# A three-helix minibinder on a monooxygenase domain: residue-level notes

## The target and its site

The target is an antibiotic biosynthesis monooxygenase from *Planosporangium mesophilum*, and the sequence shown may be a single domain of it. Everything below, structures and outcomes alike, is computed; no assay stands behind any of it, and whether any of these designs really binds is unknown.

Target sequence: MTGVTTPTGRDHDLLTIIAALRAKPGKEQQLRQAAEAVVEPTRHEEGCIAYHLHQAIDDPTVFYFYENWAGPEALDAHMKTPHFQNFVATANDLLAGPIDIQRLRRIT

The site combines several surfaces. One target helix offers Q85, V88, A89, N92 and D93, a mix of amide, greasy and acidic groups. It runs into a loop, L95 to I99, that is mostly nonpolar. Beyond the loop lies a strand with D100, I101 and R103, flanked by I17 from another strand and by L75 and M79 from another helix. K24 adds a positive charge at the edge.

The binder is a 76-residue minibinder of three helices.

Starting binder sequence: SKVEEFVERFKRFIRRFRARHPKSPKAEEFFEKIEKKIREVLHHHDDDDDDDDDEKIFKKAFQEFQIFMIKLQLSQ

Predicted complex (target, then binder):
């Protein structure tokens, strides 16, 4: 509409993703390194609003990406990037299970 | 063996996915396709081409599996 004010969250589908990764026992550092390597290239993508890697405080095998995307199109583009594809290929030997995805709509 | 290790990893991933998600016909169809591919490799030449080609096939299939599962969860 206008470019004068920040649009409300209702007018744009801000997409929040929490991706949970679980490393095989003994592969925590390798998974961390692979996940860290994808962060900076992802932050340079046009539709990436936030992208942060976390490790669970009580379980060193568990990692979380907290992500905000401009919309589903940005996330689709992200999954086609070489850095995303390379991360999945590297993580395949390091993960104990499938990556869990939660999609969230920010309320506040 | 390497092949058995790949098969067990794949089965474990499917089992964990099923435990945490509603049943999806699209996912089950994909699981069947990947399972057939894994069985084909298991029956394919213990000595013919060698383990490197089988490993590449498994690695690619596993990557396709992970990407599909991510996309499926994002489309819910």
């Amino acid at each position: 509409m206008t470019g004068v004010t920040t649009p409300t969250g209702r007018d744009h589908d801000l997409l929040t993703i929490i991706a949970a990764l679980r490393a095989k026992p003994g592969k925590e550092q390798q998974l961390r390194q692979a996940a860290e390597a994808v962060v900076e290239p992802t932050r340079h993508e046009e539709g990436c609003i936030a992208y942060h890697l976390h490790q669970a405080i009580d379980d060193p095998t568990v990692f979380y990406f907290y992500e905000n995307w401009a919309g589903p199109e940005a996330l689709d583009a992200h999954m086609k990037t070489p850095h995303f594809q390379n991360f999945v290929a590297t993580a395949n030997d390091l993960l104990a299970g499938p990556i869990d995805i939660q999609r969230l709509r920010r309320i506040t | 063996s390497k092949v058995e290790e790949f098969v067990e990893r794949f089965k474990r991933f499917i089992r964990r996915f099923r435990a945490r998600h509603p049943k999806s016909p699209k996912a089950e169809e994909f699981f069947e396709k990947i399972e057939k591919k894994i069985r084909e490799v298991l029956h394919h030449h213990d000595d013919d081409d060698d383990d490197d080609d089988d490993e590449k096939i498994f690695k690619k299939a596993f990557q396709e599996f992970q990407i599909f599962m991510i996309k499926l969860q994002l489309s819910q």

Helices 1 and 3 make the modelled contacts. On helix 1, R9 pairs with target D93 and also hydrogen-bonds to the backbone of N92, F13 covers the loop from L95 to P98, and R16 and R20 reach P98 and D100. On helix 3, Q63 and Q66 meet the target helix, while I70, Q73 and L74 lie along the strand. Helix 2 stays away from the target. Each design below changes the parent, meaning the best design so far.

## Helix 1 and the middle of helix 3

Binding of the target by this binder after F17I, a helix 1 edit, is predicted to deteriorate. In the parent, F17 only grazes target P98; I17 makes no steady contact at all. The larger change is in the pose, which shifts: R9 leaves D93 and ends up near another positive charge, target R22, while F13 loses L95 and gains I99. The smaller, non-aromatic side chain may hold helix 1 less firmly in place, though that is an inference. The starting design remains the parent.

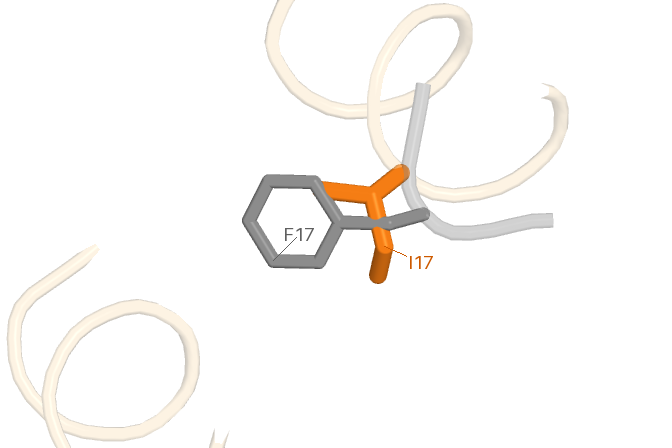
The F17I edit, with the old side chain in gray and the new one in orange; no target residue is close enough to be drawn. Each close-up shows one of several predicted models, with close polar atoms joined by dashes; some don't hold up in repeat predictions, and the text doesn't count them.

Carrying Q66N in helix 3, the binder is now predicted to bind the target far less readily. Q66 lies against target V88 in the parent. For N66 the model finds no reliable placement, so no new contacts can be read. Asparagine keeps the amide but is shorter, and the likely problem is lost reach toward V88. The parent is unchanged.

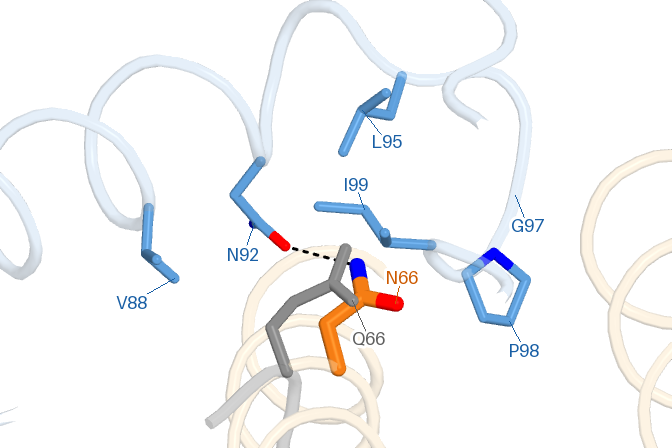
The Q66N edit, shown with target residues V88, N92, L95, G97, P98 and I99.

Of the two, the parent and the Q63V variant, the better predicted binder of the target is neither. Q63, also in helix 3, hydrogen-bonds to the side chain and backbone of target Q85 and rests on V88 and A89. V63 gives up both hydrogen bonds but keeps V88 and A89 and adds N92. Nonpolar contact probably makes up for the lost polar ones here. With no gain predicted, Q63 stays.

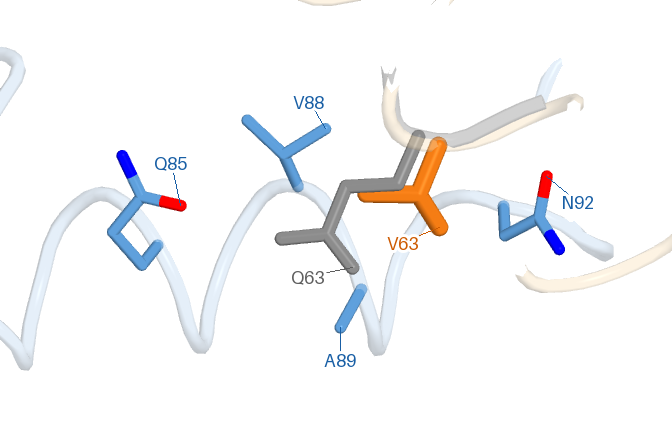
The Q63V edit, shown with target residues Q85, V88, A89 and N92.

On this prediction, F13R in helix 1 would make binding much weaker. F13 covers target L95, A96, G97 and P98, the nonpolar loop. With R13 the model no longer places the binder with any confidence. A charged side chain is a poor substitute for an aromatic ring on such a surface, which plausibly accounts for the loss. F13 stays in the parent.

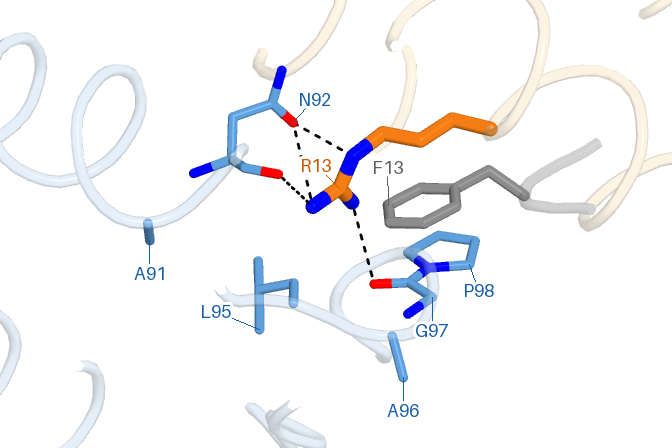
The F13R edit, shown with target residues A91, N92, L95, A96, G97 and P98.

Binding of the target by this binder after K59N, Q66G and K71R together, all in helix 3, is predicted to deteriorate badly. In the parent, K59 forms a salt bridge with target D93, Q66 meets V88, and K71 lies against M79. None of the three replacements has a dependable modelled position. Glycine removes the Q66 side chain entirely, and Q66N alone is already predicted to be very costly, so this position is a suspect; the shares of the other two edits cannot be separated. The parent is kept.

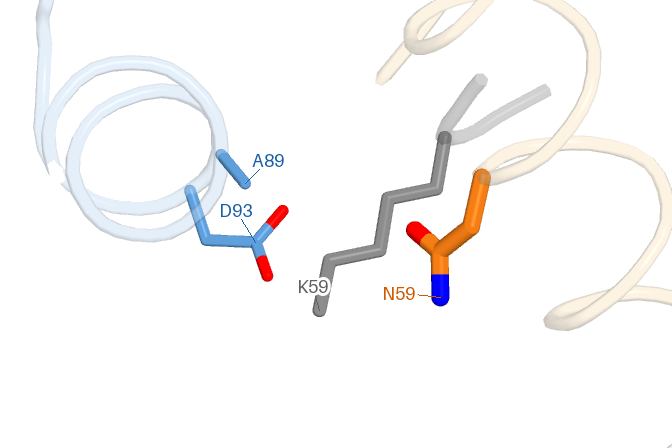
The K59N edit, shown with target residues A89 and D93.

Carrying Q63K, the binder is now predicted to bind the target more readily. Compared with Q63, K63 keeps the hydrogen bond to the Q85 side chain and the contacts with V88 and A89, losing only the bond to the Q85 backbone. Lysine's long chain can plausibly cover nonpolar neighbors while its charged end stays among polar groups. Other contacts move too: H21 gains a hydrogen bond to target D100 and I67 reaches F84, while L74 lets go of I17. The gain may therefore not belong to K63's own contacts alone. This design becomes the new parent, and K63 is carried forward.

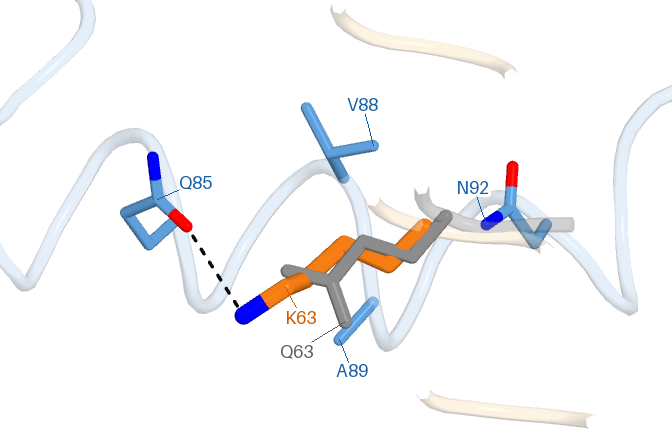
The Q63K edit, shown with target residues Q85, V88, A89 and N92.

## From the strand to the acidic edge

Of the two, the parent and the Q73R variant, the better predicted binder of the target is the parent, by a wide margin. Q73, near the end of helix 3, hydrogen-bonds through its side chain to the backbone of target I99 and I101 and touches D100 and I101. R73 has no trustworthy modelled pose. Arginine is both larger and charged, and probably does not fit where the glutamine sits. Q73 remains.

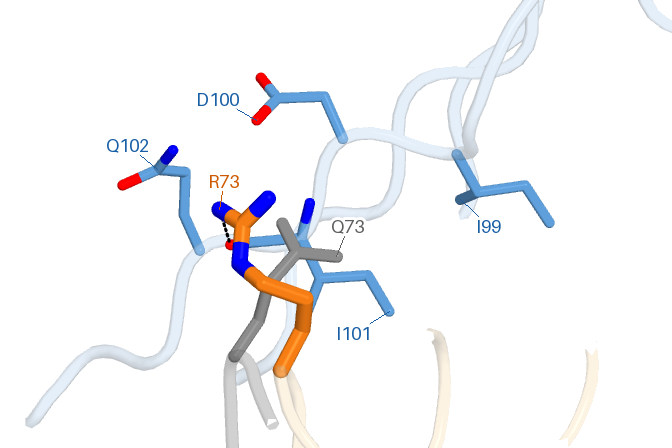
The Q73R edit, shown with target residues I99, D100, I101 and Q102.

On this prediction, R9N, K26E and F62H together would make binding much weaker. R9 in helix 1 has a salt bridge with target D93; N9 instead bonds to the backbone of A96 and touches A96 and G97. K26 in helix 2 has no steady target contact, and neither does E26. F62 in helix 3 lies on N92, as H62 does, but the hydrogen bond from the F62 backbone to N92 is gone. F13 also loses L95, A96 and G97. One reading is that N9 now occupies part of the loop that F13 covered. The design does not show which edit is responsible, and the parent stands.

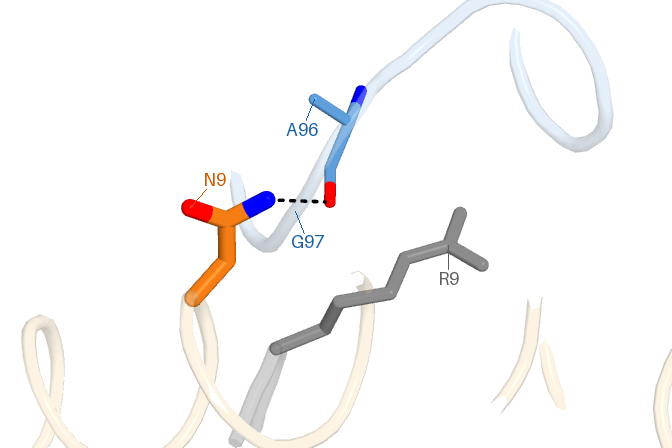
The R9N edit, shown with target residues A96 and G97.

Binding of the target by this binder after R16I, R20K and I34V together is predicted to improve. In the parent, R16 hydrogen-bonds to the backbone of target A96 and touches A96 and P98, while R20 has a salt bridge with D100. I16 keeps only P98, K20 has no steady contact, and residue 34, in helix 2, touches nothing on the target before or after. On paper the interface loses polar contacts, so the contacts do not explain the gain. An isoleucine beside a proline is at least a reasonable nonpolar match. No single edit can be credited. All three are carried forward, and this design, with K63, is the new parent.

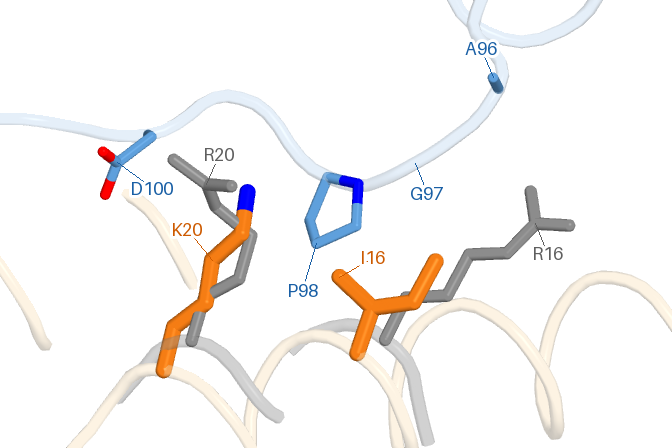
The R16I and R20K edits, shown with target residues A96, G97, P98 and D100.

## The polar rim of helix 1 and the loop after it

Carrying R9N alone, the binder is now predicted to bind the target about as before. R9 pairs with target D93 and bonds to the backbone of N92, yet it also sits close to K24, a like charge. N9 loses all of this and merely brushes K24. Relief from the repulsion may offset the lost attraction. The same edit was part of the much weaker R9N, K26E and F62H design, but that was built on an earlier parent, and here R9N shows no such cost by itself. R9 is retained.

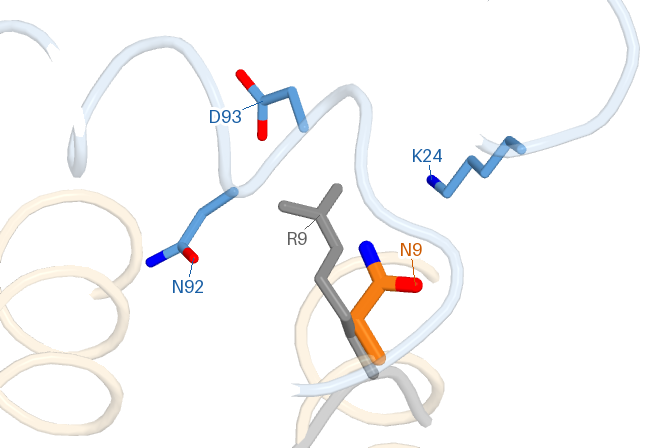
The R9N edit, shown with target residues K24, N92 and D93.

Of the two, the parent and the K23D variant, the better predicted binder of the target is neither. Residue 23 lies in the loop between helices 1 and 2, and neither the lysine nor the aspartate has a steady target contact. Even a full reversal of charge matters little here, presumably because the position is too remote from the target. The parent keeps K23.

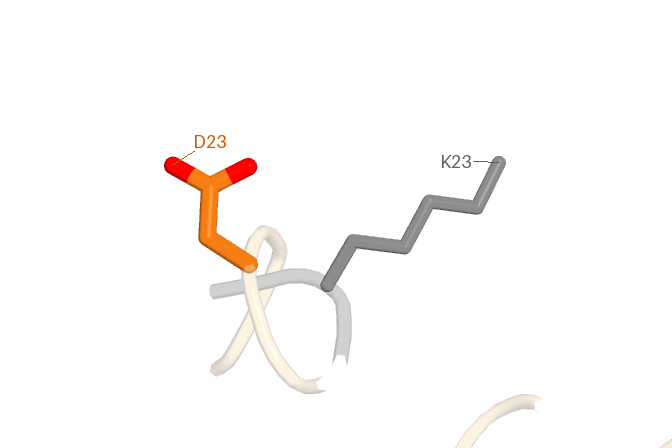
The K23D edit; no target residue is close enough to be drawn.

On this prediction, R12E in helix 1 would make binding no different. R12 has only slight contact with target A96, and E12 has none. R9 picks up a hydrogen bond to the backbone of L95, a small rearrangement nearby. With so little contact to lose, a neutral result is unsurprising. R12 stays.

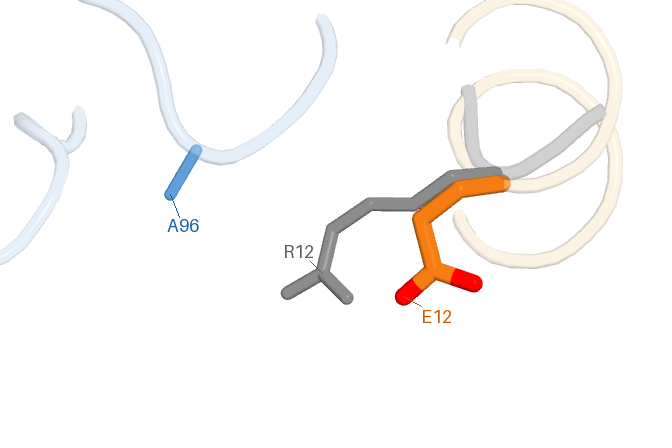
The R12E edit, shown with target residue A96.

## The aromatic contact and the C-terminal end

Binding of the target by this binder after F13Q is predicted to deteriorate. F13 spans target L95, A96, G97 and P98, whereas Q13 keeps only G97. Two contacts appear elsewhere, a salt bridge from K59 to D93 and a touch of Q66 on N92, but they do not make up the difference. Glutamine is smaller and more polar than phenylalanine, which likely suits this nonpolar loop less well. The parent keeps F13.

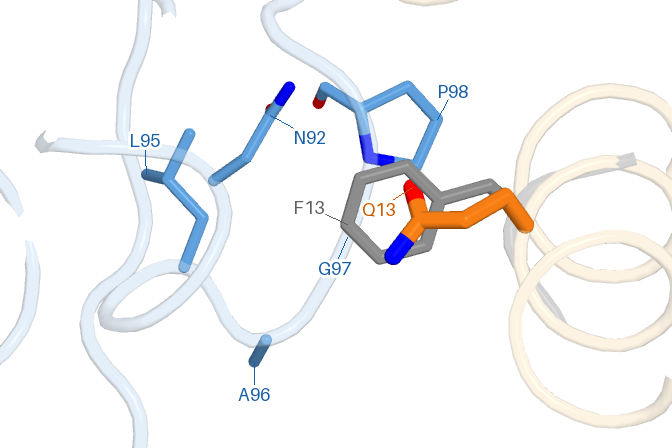
The F13Q edit, shown with target residues N92, L95, A96, G97 and P98.

Carrying F13M, F17N and L74I, the binder is now predicted to bind the target less readily. M13 has no steady contact where F13 covered four loop residues. N17 actually lies more fully on target P98 than F17 did. In helix 3, I74 keeps L75 and M79 and the hydrogen bond from its backbone to R103, but loses the side-chain contacts with I101 and R103; M69 also lets go of P98. Methionine is nonpolar but not aromatic, so the missing ring at position 13 may matter, though the three edits cannot be told apart. The parent does not change.

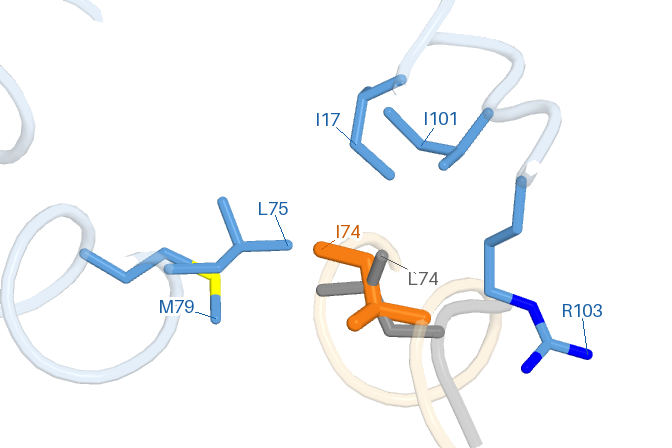
The L74I edit, shown with target residues I17, L75, M79, I101 and R103.

Of the two, the parent and the variant with R12E, K26E and F31K, the better predicted binder of the target is the parent. R12E alone is predicted to be neutral, which points to K26E, F31K or the combination. Both of those positions are in helix 2, with no steady target contact before or after, so the interface does not explain the loss. A lysine in place of a phenylalanine could disturb the binder's own packing, but that is only a possibility. None of the three is kept.

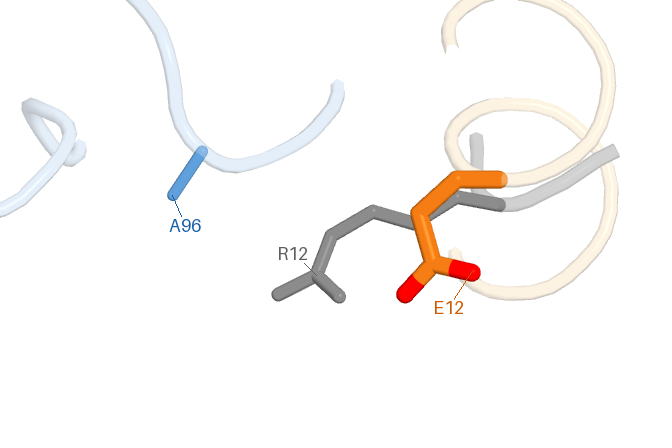
The R12E edit, shown with target residue A96.

On this prediction, Q76Y, at the last residue of the chain, would make binding no different. Q76 slightly touches target R103; Y76 forms a hydrogen bond to R103 through its backbone, not its ring. K20 also gains a salt bridge with D100, and Q73 touches D100. These additions bring no predicted benefit, perhaps because the chain end is loosely held. Q76 stays in the parent.

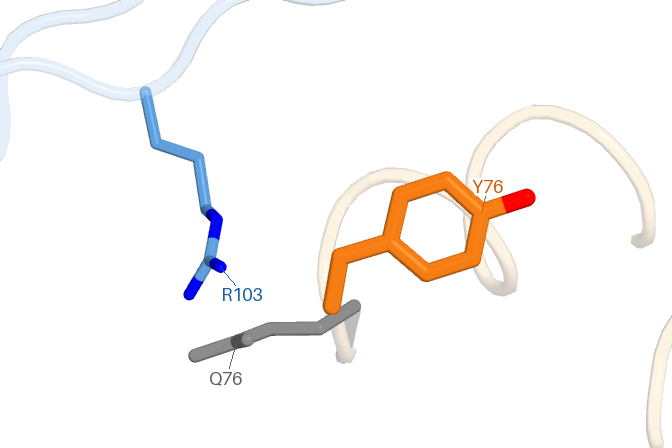
The Q76Y edit, shown with target residue R103.

## Helix 3 on the strand, and helix 1 at P98

Binding of the target by this binder after I70D is predicted to deteriorate severely. I70, in helix 3, rests on target I99 and I101. With D70 the model offers no dependable pose. Putting a negative charge against two isoleucines is unfavorable, and that is the probable reason. I70 remains.

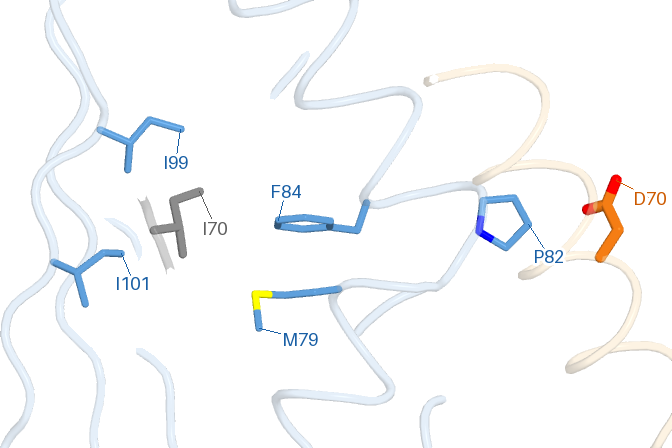
The I70D edit, shown with target residues M79, P82, F84, I99 and I101.

Carrying F13Q, E64K and L74E, the binder is now predicted to bind the target far less readily. F13 covers the loop, E64 only skims target Q85, and L74 sits among L75, M79, I101 and R103. None of the replacements is placed reliably. F13Q alone is predicted to cost less than this, so E64K, L74E or their combination seems to add to the damage. A charged glutamate in L74's largely nonpolar surroundings is the likelier culprit, but it is not isolated. The parent is unchanged.

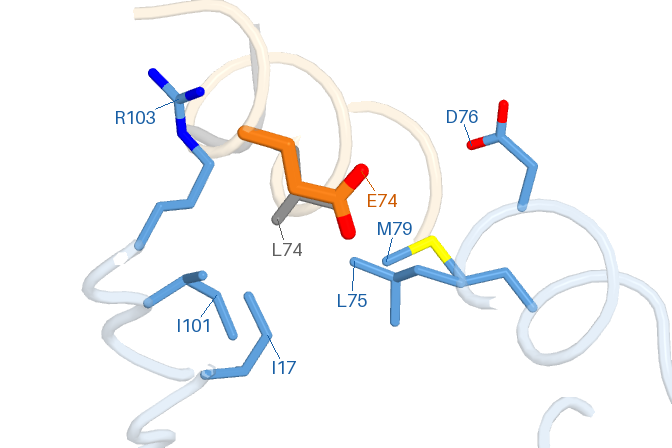
The L74E edit, shown with target residues I17, L75, D76, M79, I101 and R103.

Of the two, the parent and the I16L variant, the better predicted binder of the target is neither. I16 and L16 both lie on target P98, and nothing else of note changes. The two side chains are nonpolar and equal in size, so an even result fits. I16 is kept.

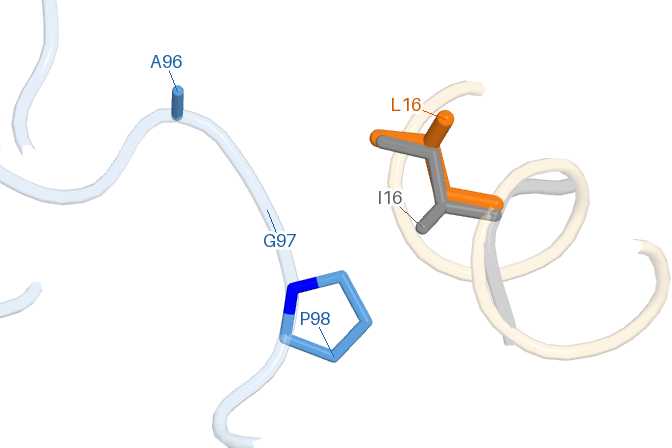
The I16L edit, shown with target residues A96, G97 and P98.

The best design overall is therefore the one carrying Q63K, R16I, R20K and I34V. It is predicted to bind far better than the starting binder.

Best binder sequence: SKVEEFVERFKRFIRIFRAKHPKSPKAEEFFEKVEKKIREVLHHHDDDDDDDDDEKIFKKAFKEFQIFMIKLQLSQ

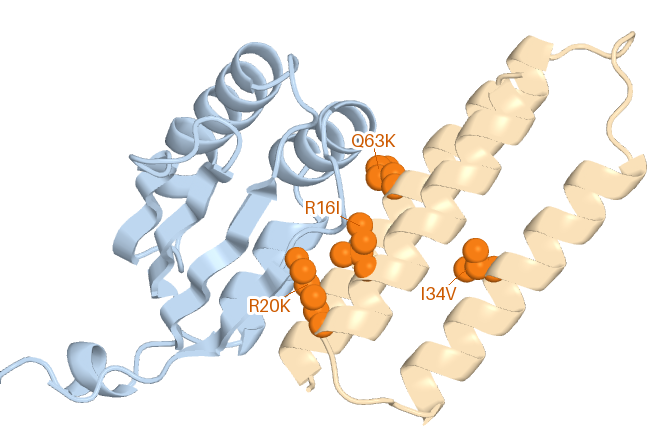
The whole final complex, with the target in pale blue, the binder in pale orange, and the side chains that differ from the start as orange spheres.

## What this target wants from a binder

The predictions favor an aromatic side chain at position 13, over the target loop from L95 to P98. Arginine and glutamine there are each predicted to be worse on their own, and methionine appears only in a weaker combination. F17 is also worth keeping: although it hardly meets the target, F17I is predicted to shift the pose and weaken binding.

Along helix 3, the predictions favor a nonpolar residue at I70, against target I99 and I101, and they give strong warning against an acid there. L74 appears to want the same character, but its replacements were tried only alongside other edits. Q73 and Q66 look demanding about size: a larger, charged arginine at 73 and a shorter asparagine at 66 are both predicted to be very costly.

Position 63 is more forgiving. Valine matches glutamine there, and lysine is predicted to be better, so a side chain that can cover V88 and A89 seems to be the common need. At position 16, isoleucine and leucine are equivalent against P98. The move from arginine to isoleucine came with R20K and I34V, so its own value remains open.

Charge at the rim counts for less than the contacts suggest. Losing R9's salt bridge with D93 is predicted to be neutral on the later parent, as are the single changes R12E, K23D and Q76Y. Helix 2 still deserves caution: combinations that alter K26 with F31 or with interface residues are predicted to be weaker, for reasons the contacts do not settle. Overall, the predictions favor keeping the nonpolar core and the two well-fitted glutamines intact, and keeping charges out of that core.